# Fitting a minibinder to a helical surface of Q553D3

A surface that mixes nonpolar and charged side chains poses a chemical problem: a binder must shield the former from water while leaving the latter solvated or paired. The target, the protein with UniProt accession Q553D3, presented such a site on its helices, and a 95-residue minibinder faced it with a four-stranded sheet. All structures, and all judgments of whether a mutation strengthened, weakened or maintained binding, were computed rather than measured.

Target sequence: NRFKSVNELYSTELSYLNSLLILRDFYFIPMEVEARVTKLFKSEEINKVFSNLKSILQISTEITHLLEERLSVSPVKIGDIFVKFAPIFKIYVEYVNNFDKVAPQLKAMTENPQSKKFFSEQRNKSRVATDINSLLIMPVQRCPRYELLLREILKHTQEDHVEFKNIKSAYESIKDINKYINDR

Starting binder, the first working design: GSRVKILVIVMGDSPEKLREFAERVIEEARKLAEKLGGKITVVVTEDGNRLLIVITVEGLTPEEAKEIAERLKELAEELAKKLGLEVYIYVEIEK

A model of the two together, with the target as the first chain:
């Protein structure tokens, strides 16, 4: 039903945001500290791994908060959020285009035993079994997943529903953005 | 009261122009919030050639929320054009 599909959009956004926060708090920030204090990492290496993660994190933060507010009000209306954010998602191009460089960069860094130990320790501190590679791919997968989630919501939204036009527009806008990201 | 949230993403190659953009938009937001008696919160995230600016103003009437949103959107668009910056703006008005 529609309610379940809208709640799935929200719950997966919250999970996505949590993964981005883990990347920031247990990897990105600590690596920047080590770059300044111990010189274990170069800023250049850190930037190759994370790209524009901070922008993506802020966008997900705002979407999460908006979805929380909209889910607290009846009828639930979320399509306009995605229509309006679609042009903002163009920021994902930079992250996606950089992603094929991430795994080789991490491999090169972890050939240093001190770096390998650092990543192991941060993973333990995060208390998440998922390794950094599995977290870093999530932004690559998010916009395509928005498209699937919106398609499912549209499927369960009757044509006379107050939100039908906005959900259809959201789906089409995200579909266009995914094509844009894939073509770049 | 009503709340307005404005997300401004501005990007360009000049850190100085990005800083000037942010300072002028935030200054205007603070002036409008003070004039209307709203409580303002501003969060700025710097990320390479981008600034992400989240402005929230609470304690407004619906008309005041709409006024701030329109004024700030217009300013951000005009200033980005003048400074040669690219801008994206999201506006949410909550009751």
């Amino acid at each position: 039903n529609r309610f379940k599909s809208v709640n799935e959009l929200y719950s997966t956004e919250l999970s996505y945001l949590n993964s981005l926060l883990i990347l920031r708090d247990f990897y990105f920030i600590p690596m920047e500290v080590e770059a300044r204090v111990t010189k274990l990492f170069k800023s250049e290496e850190i930037n190759k791994v994370f790209s524009n993660l901070k922008s993506i994190l802020q966008i997900s933060t705002e979407i999460t908060h908006l979805l929380e507010e909209r889910l607290s009000v009846s009828p639930v209306k979320i399509g306009d959020i995605f229509v309006k954010f679609a042009p903002i998602f163009k920021i994902y191009v930079e992250y996606v285009n950089n992603f094929d460089k991430v795994a080789p960069q991490l491999k090169a860094m972890t050939e240093n035993p001190q770096s390998k130990k650092f990543f192991s320790e941060q993973r333990n501190k995060s208390r998440v079994a998922t390794d950094i590679n599995s977290l870093l791919i999530m932004p690559v997968q998010r916009c395509p997943r928005y498209e699937l989630l919106l398609r499912e919501i549209l499927k369960h939204t009757q044509e006379d529903h107050v939100e039908f036009k906005n959900i259809k527009s959201a789906y089409e806008s995200i579909k266009d953005i995914n094509k844009y990201i894939n073509d770049r | 009261g009503s709340r307005v949230k404005i997300l401004v993403i501005v990007m360009g190659d000049s850190p100085e122009k990005l800083r000037e953009f942010a300072e002028r938009v935030i200054e205007e937001a603070r002036k409008l919030a003070e004039k209307l008696g709203g409580k303002i919160t501003v969060v700025v995230t710097e990320d390479g050639n981008r600034l992400l600016i989240v402005i929230t103003v609470e304690g407004l009437t619906p008309e005041e929320a709409k006024e701030i949103a329109e004024r700030l959107k217009e300013l951000a668009e005009e200033l980005a054009k003048k400074l040669g910056l690219e801008v994206y703006i999201y506006v949410e008005i909550e009751k």

## Trial 1: T45E/Y90I

T45E/Y90I scored level with the starting design and was not kept. On strand 2, binder T45 had hydrogen-bonded to target Q58, whereas glutamate formed a salt bridge with target K54. On strand 4, replacing tyrosine with isoleucine preserved contact with target K84 and F85 and exchanged L66 for I88. Binder L7 and I9 lost nonpolar contacts, so gains and losses may have cancelled.

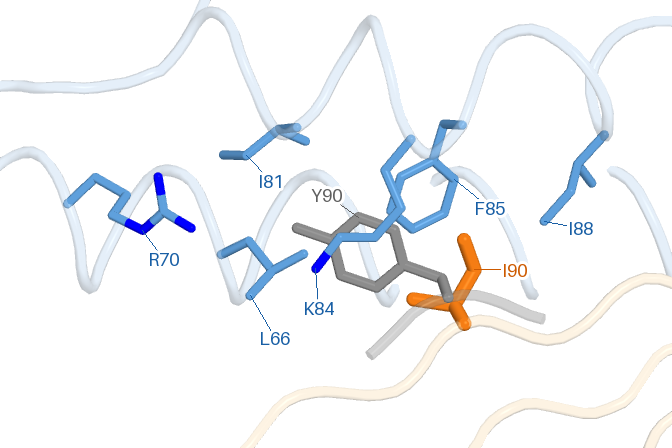
Y90I is shown with target L66, K84, F85 and I88, with the old side chain gray, the new one orange and target residues blue. Only one of the repeated predictions is pictured each time, with dashes for its possible hydrogen bonds; the text goes by what most predictions agree on, which may be fewer bonds.

## Trial 2: K5M/Y90I

K5M/Y90I slightly underperformed the starting design in silico and was set aside. Binder K5, on strand 1, had paired with target E62, but uncharged methionine only grazed E62 and L66. Binder I90 still met target K84 and F85. The missing salt bridge was a plausible cost, although binder R3 and T45 also lost polar contacts.

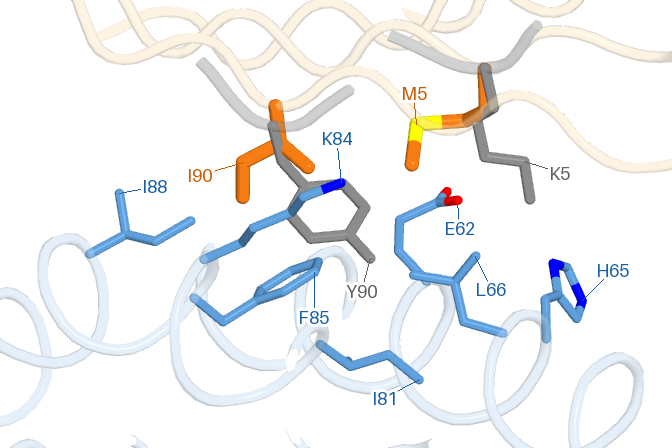
K5M and Y90I are shown with target E62, L66, K84 and F85.

## Trial 3: L52H/V54K

With L52H/V54K, predicted binding was far weaker, and the starting design remained. On strand 3, binder L52 had rested against target S55 and Q58, and binder V54 against target Q58 and E62. The variant could not be placed reliably, so its contacts offered no explanation. Burying polar groups in place of these nonpolar ones may have cost too much hydration.

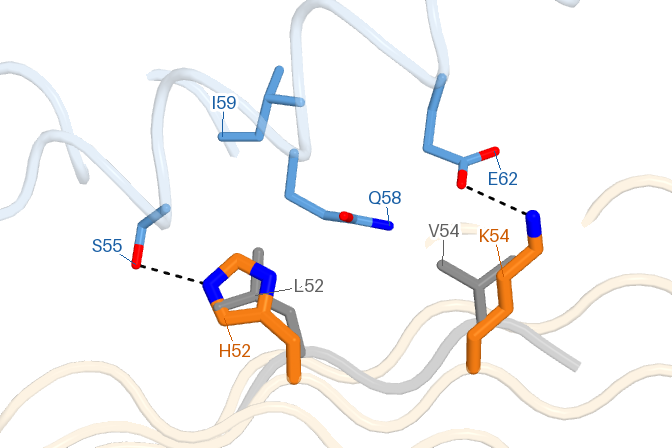
L52H and V54K are shown with target S55, Q58, I59 and E62.

## Trial 4: T45V/Y90I

T45V/Y90I outperformed the starting design in silico and became the working design. Binder V45 gave up threonine's hydrogen bond and lay against target K54 and Q58. Binder I90 contacted target K84, F85 and I88, and binder E92 gained a salt bridge to that K84.

This variant differed from that of trial 1 only at position 45, so valine was preferred to glutamate in this background, perhaps because it suited the methylene groups of the target's lysine and glutamine. The contribution of Y90I was not isolated.

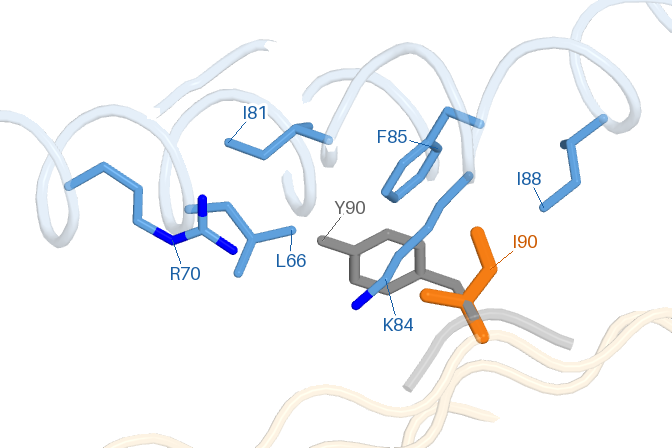
Y90I is shown among target L66, K84, F85 and I88.

## Trial 5: R3Y/V45T

R3Y/V45T was a poorer predicted binder than the working design and was discarded. On strand 1, the salt bridge from binder R3 to target E69 gave way to a neutral tyrosine that touched and hydrogen-bonded to it. The restored T45 only brushed target K54 and Q58. Either lost charge pairing or looser packing could have been responsible.

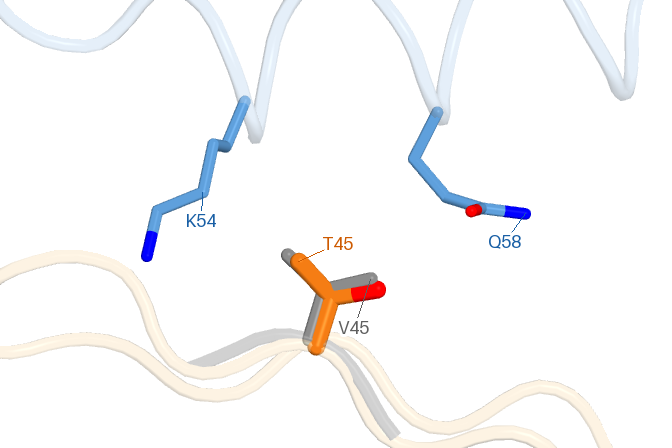
V45T is shown beside target K54 and Q58.

## Trial 6: V43R/V45T

V43R/V45T scored below the working design and was not retained. Binder V43, on strand 2, had made no lasting contact, and arginine scarcely reached target Q58 and E62. Binder T45 traded valine's packing for a hydrogen bond to target Q58. A charge without a firm partner may have been unfavorable, but the two effects could not be separated.

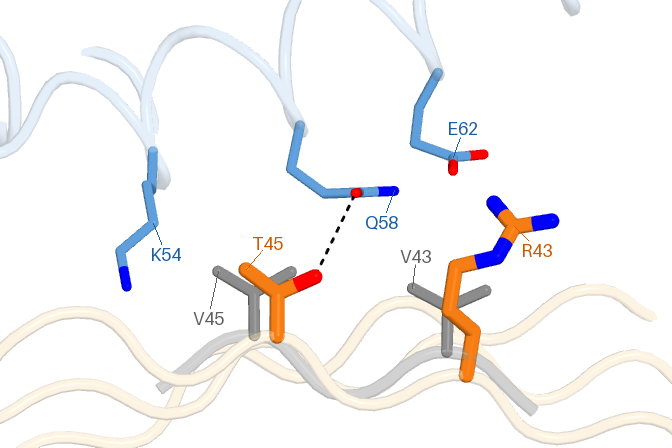
V43R and V45T are shown with target K54, Q58 and E62.

## Trial 7: M11R/V45T

M11R/V45T was predicted to destabilize the complex greatly and was rejected. Binder M11, on strand 1, had lacked a consistent partner, while V45 had touched target K54 and Q58. No dependable binding geometry emerged for the variant. Because other V45T variants had suffered less, arginine was the likelier cause, possibly through repulsion from target K90.

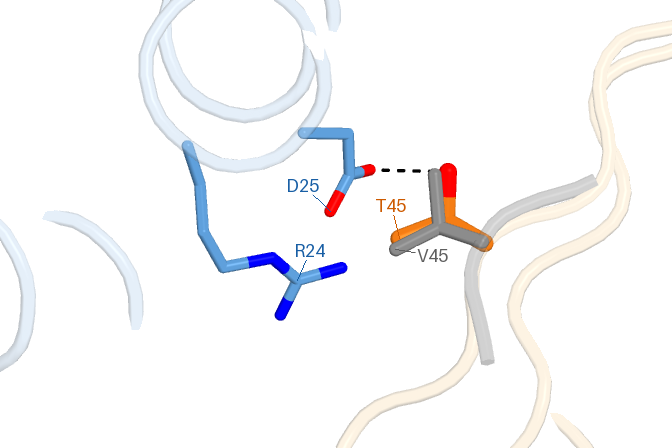
V45T is shown near target R24 and D25, with the old binder superimposed on the new pose.

## Trial 8: I9M/M11E/V45T

Predicted binding was stronger with I9M/M11E/V45T, which became the working design. On strand 1, binder M9 kept isoleucine's contact with target I88 and also reached target K90. Binder E11 formed a salt bridge with that lysine, while T45 now lay against target K54 and S55.

The contrast with trial 7 suggested that position 11 favored a charge complementary to target K90, although I9M may have shared the credit. Valine at position 45 was evidently not indispensable.

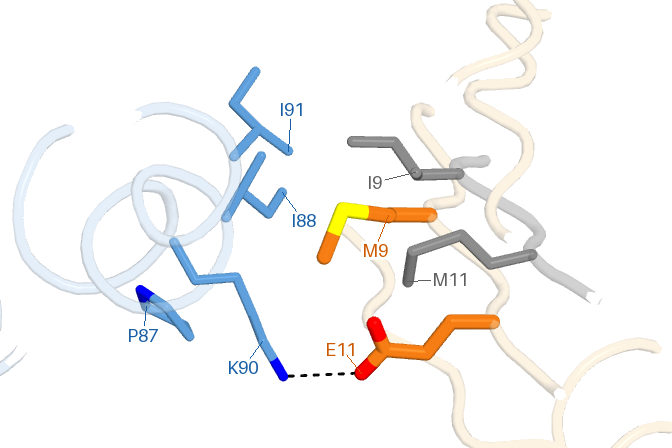
I9M and M11E are shown with target P87, I88, K90 and I91.

## Trial 9: V8I/L52F/E94R

V8I/L52F/E94R scored slightly above the working design and replaced it. Binder E94, on strand 4, had sat close to the similarly charged target E69, and arginine turned this into a salt bridge. The larger F52 kept leucine's contacts with target S55 and I59 and added Q58. Binder position 8 engaged the target neither before nor after. Both charge reversal and broader packing may have helped.

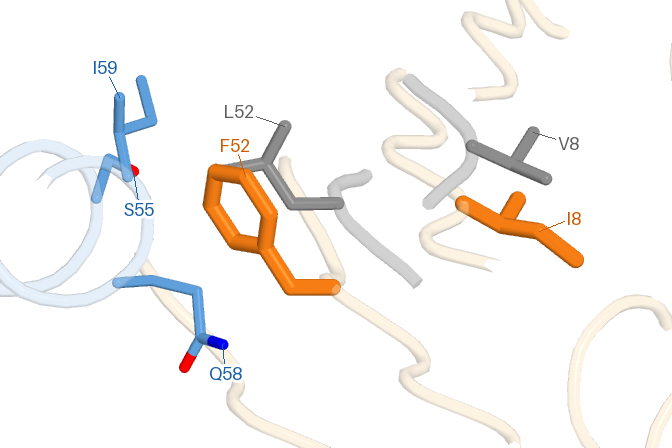
L52F and V8I are shown with target S55, Q58 and I59.

## Trial 10: K5R

K5R left predicted binding essentially unchanged and was not adopted. Arginine preserved lysine's salt bridge to target E62 and additionally leaned on target H65. Together with trial 2, this suggested that positive charge mattered more here than the shape of the group carrying it.

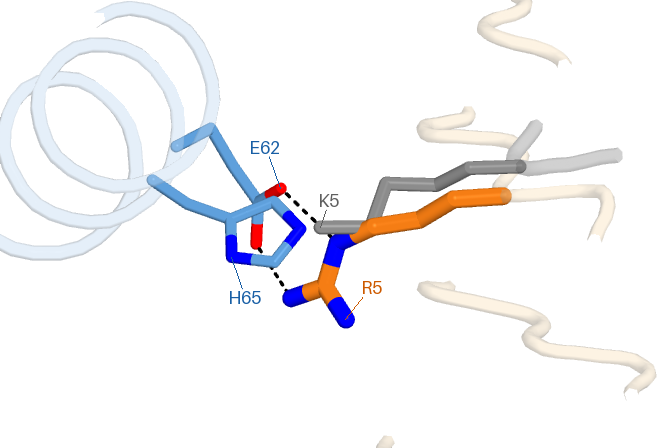
K5R is shown beside target E62 and H65.

## Trial 11: I8V/R94E

The double reversion I8V/R94E was a slightly poorer predicted binder, so the working design stood. Binder position 94 lost its salt bridge and again placed a negative charge beside target E69, while position 8 remained without a partner. Since F52 was still present, the gain in trial 9 probably owed something to R94, though an indirect effect of I8 was not excluded.

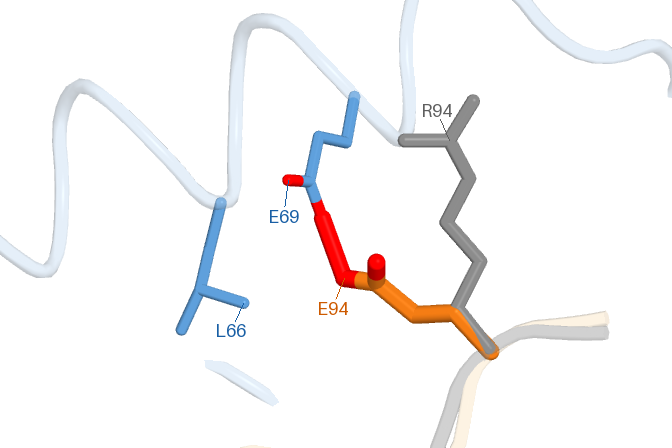
R94E is shown with target L66 and E69.

## Trial 12: L7F/E58K/L60V

L7F/E58K/L60V roughly matched the working design in silico and was not carried forward. On strand 1, binder F7 retained leucine's contacts with target E62 and F85 and extended to I88. Binder positions 58 and 60, on strand 3, had no persistent target contact in either form. Binder E86 gained a salt bridge to target K90, but binder R50 and E92 lost those to target E94 and K84, respectively, perhaps offsetting the gains.

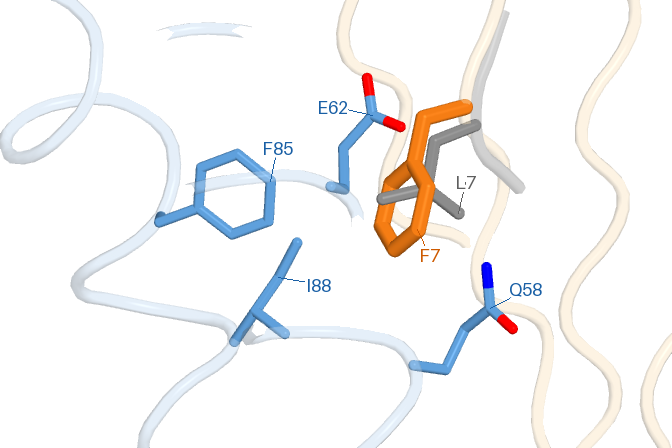
L7F is shown with target Q58, E62, F85 and I88.

## Trial 13: L7I/I8V/M9I

L7I/I8V/M9I was a comparable predicted binder, and the working design was retained. Binder I7 kept target E62 but lost F85, binder I9 kept target I88 but lost I91, and position 8 stayed uninvolved. The salt bridge from binder E11 to target K90 also disappeared. The contacts did not explain this tolerance, which cautioned against crediting trial 8 to that bridge alone.

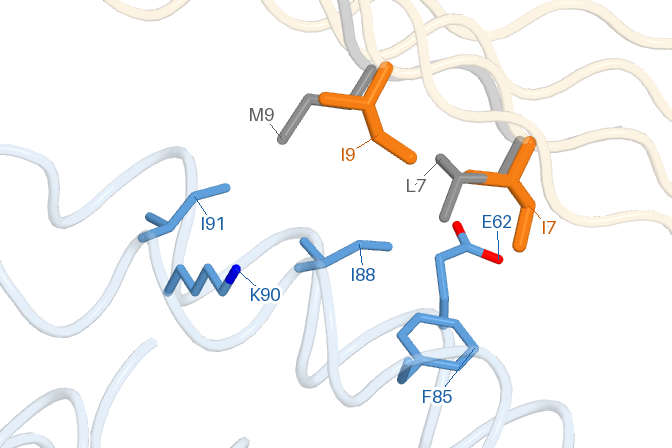
L7I and M9I are shown with target E62, F85, I88, K90 and I91.

## Trial 14: K5R/V91D

K5R/V91D scored on a par with the working design and was not kept. Binder R5 again paired with target E62 and touched H65. On strand 4, the backbone of binder V91 had hydrogen-bonded to target K84, whereas aspartate made only glancing contact, and binder E92 lost its bridge to that lysine. A nearby opposite charge thus did not guarantee an ion pair.

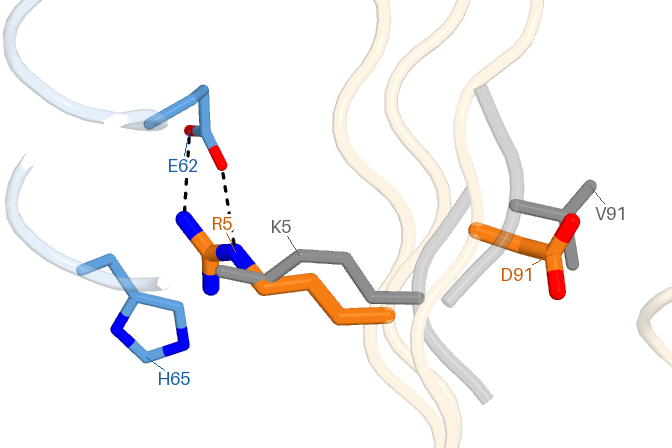
K5R and V91D are shown with target E62 and H65.

## The final design

The best design came from trial 9 and carried V8I/I9M/M11E/L52F/Y90I/E94R, with position 45 back at threonine. It scored far above the starting design, and its interface was predicted with confidence.

Final sequence: GSRVKILIMVEGDSPEKLREFAERVIEEARKLAEKLGGKITVVVTEDGNRLFIVITVEGLTPEEAKEIAERLKELAEELAKKLGLEVYIIVEIRK

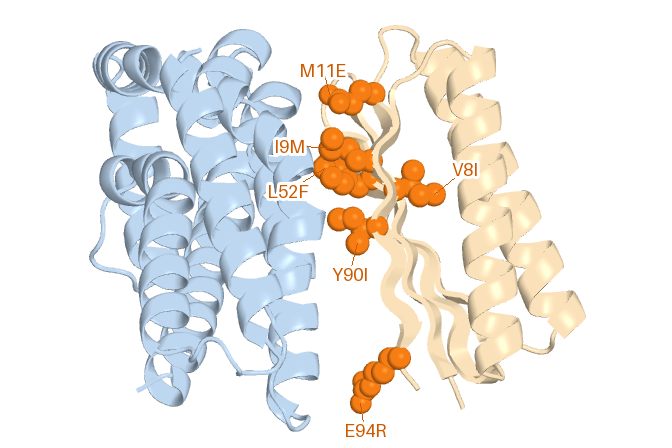
The final complex is shown with the target pale blue, the binder pale orange and side chains that differ from the start as orange spheres.

## What this target wants from a binder

The predictions favored a nonpolar center, with binder L7, M9, Y88 and I90 covering the patch formed by target F85, P87, I88 and I91. Positions 7 and 9 tolerated other hydrophobic shapes. Alongside, binder F52 and V54 lay on the target helix bearing S55, Q58, I59 and E62. Binder T45 and D47 supplied hydrogen bonds to target Q58 and S55, respectively, although valine also served at position 45.

Around this center, the predictions favored complementary charges: positive side chains at binder positions 3 and 94 for target E69, lysine or arginine at position 5 for target E62, and glutamate at position 11 for target K90. Binder R50 paired with target E94, and binder E92 with target R70 and K84, but neither position was varied.

The changes most worth avoiding, though each was tested only in combination, were polar or charged residues at binder positions 52 and 54 and arginine at position 11. Smaller predicted losses accompanied removal of positive charge at positions 3, 5 and 94.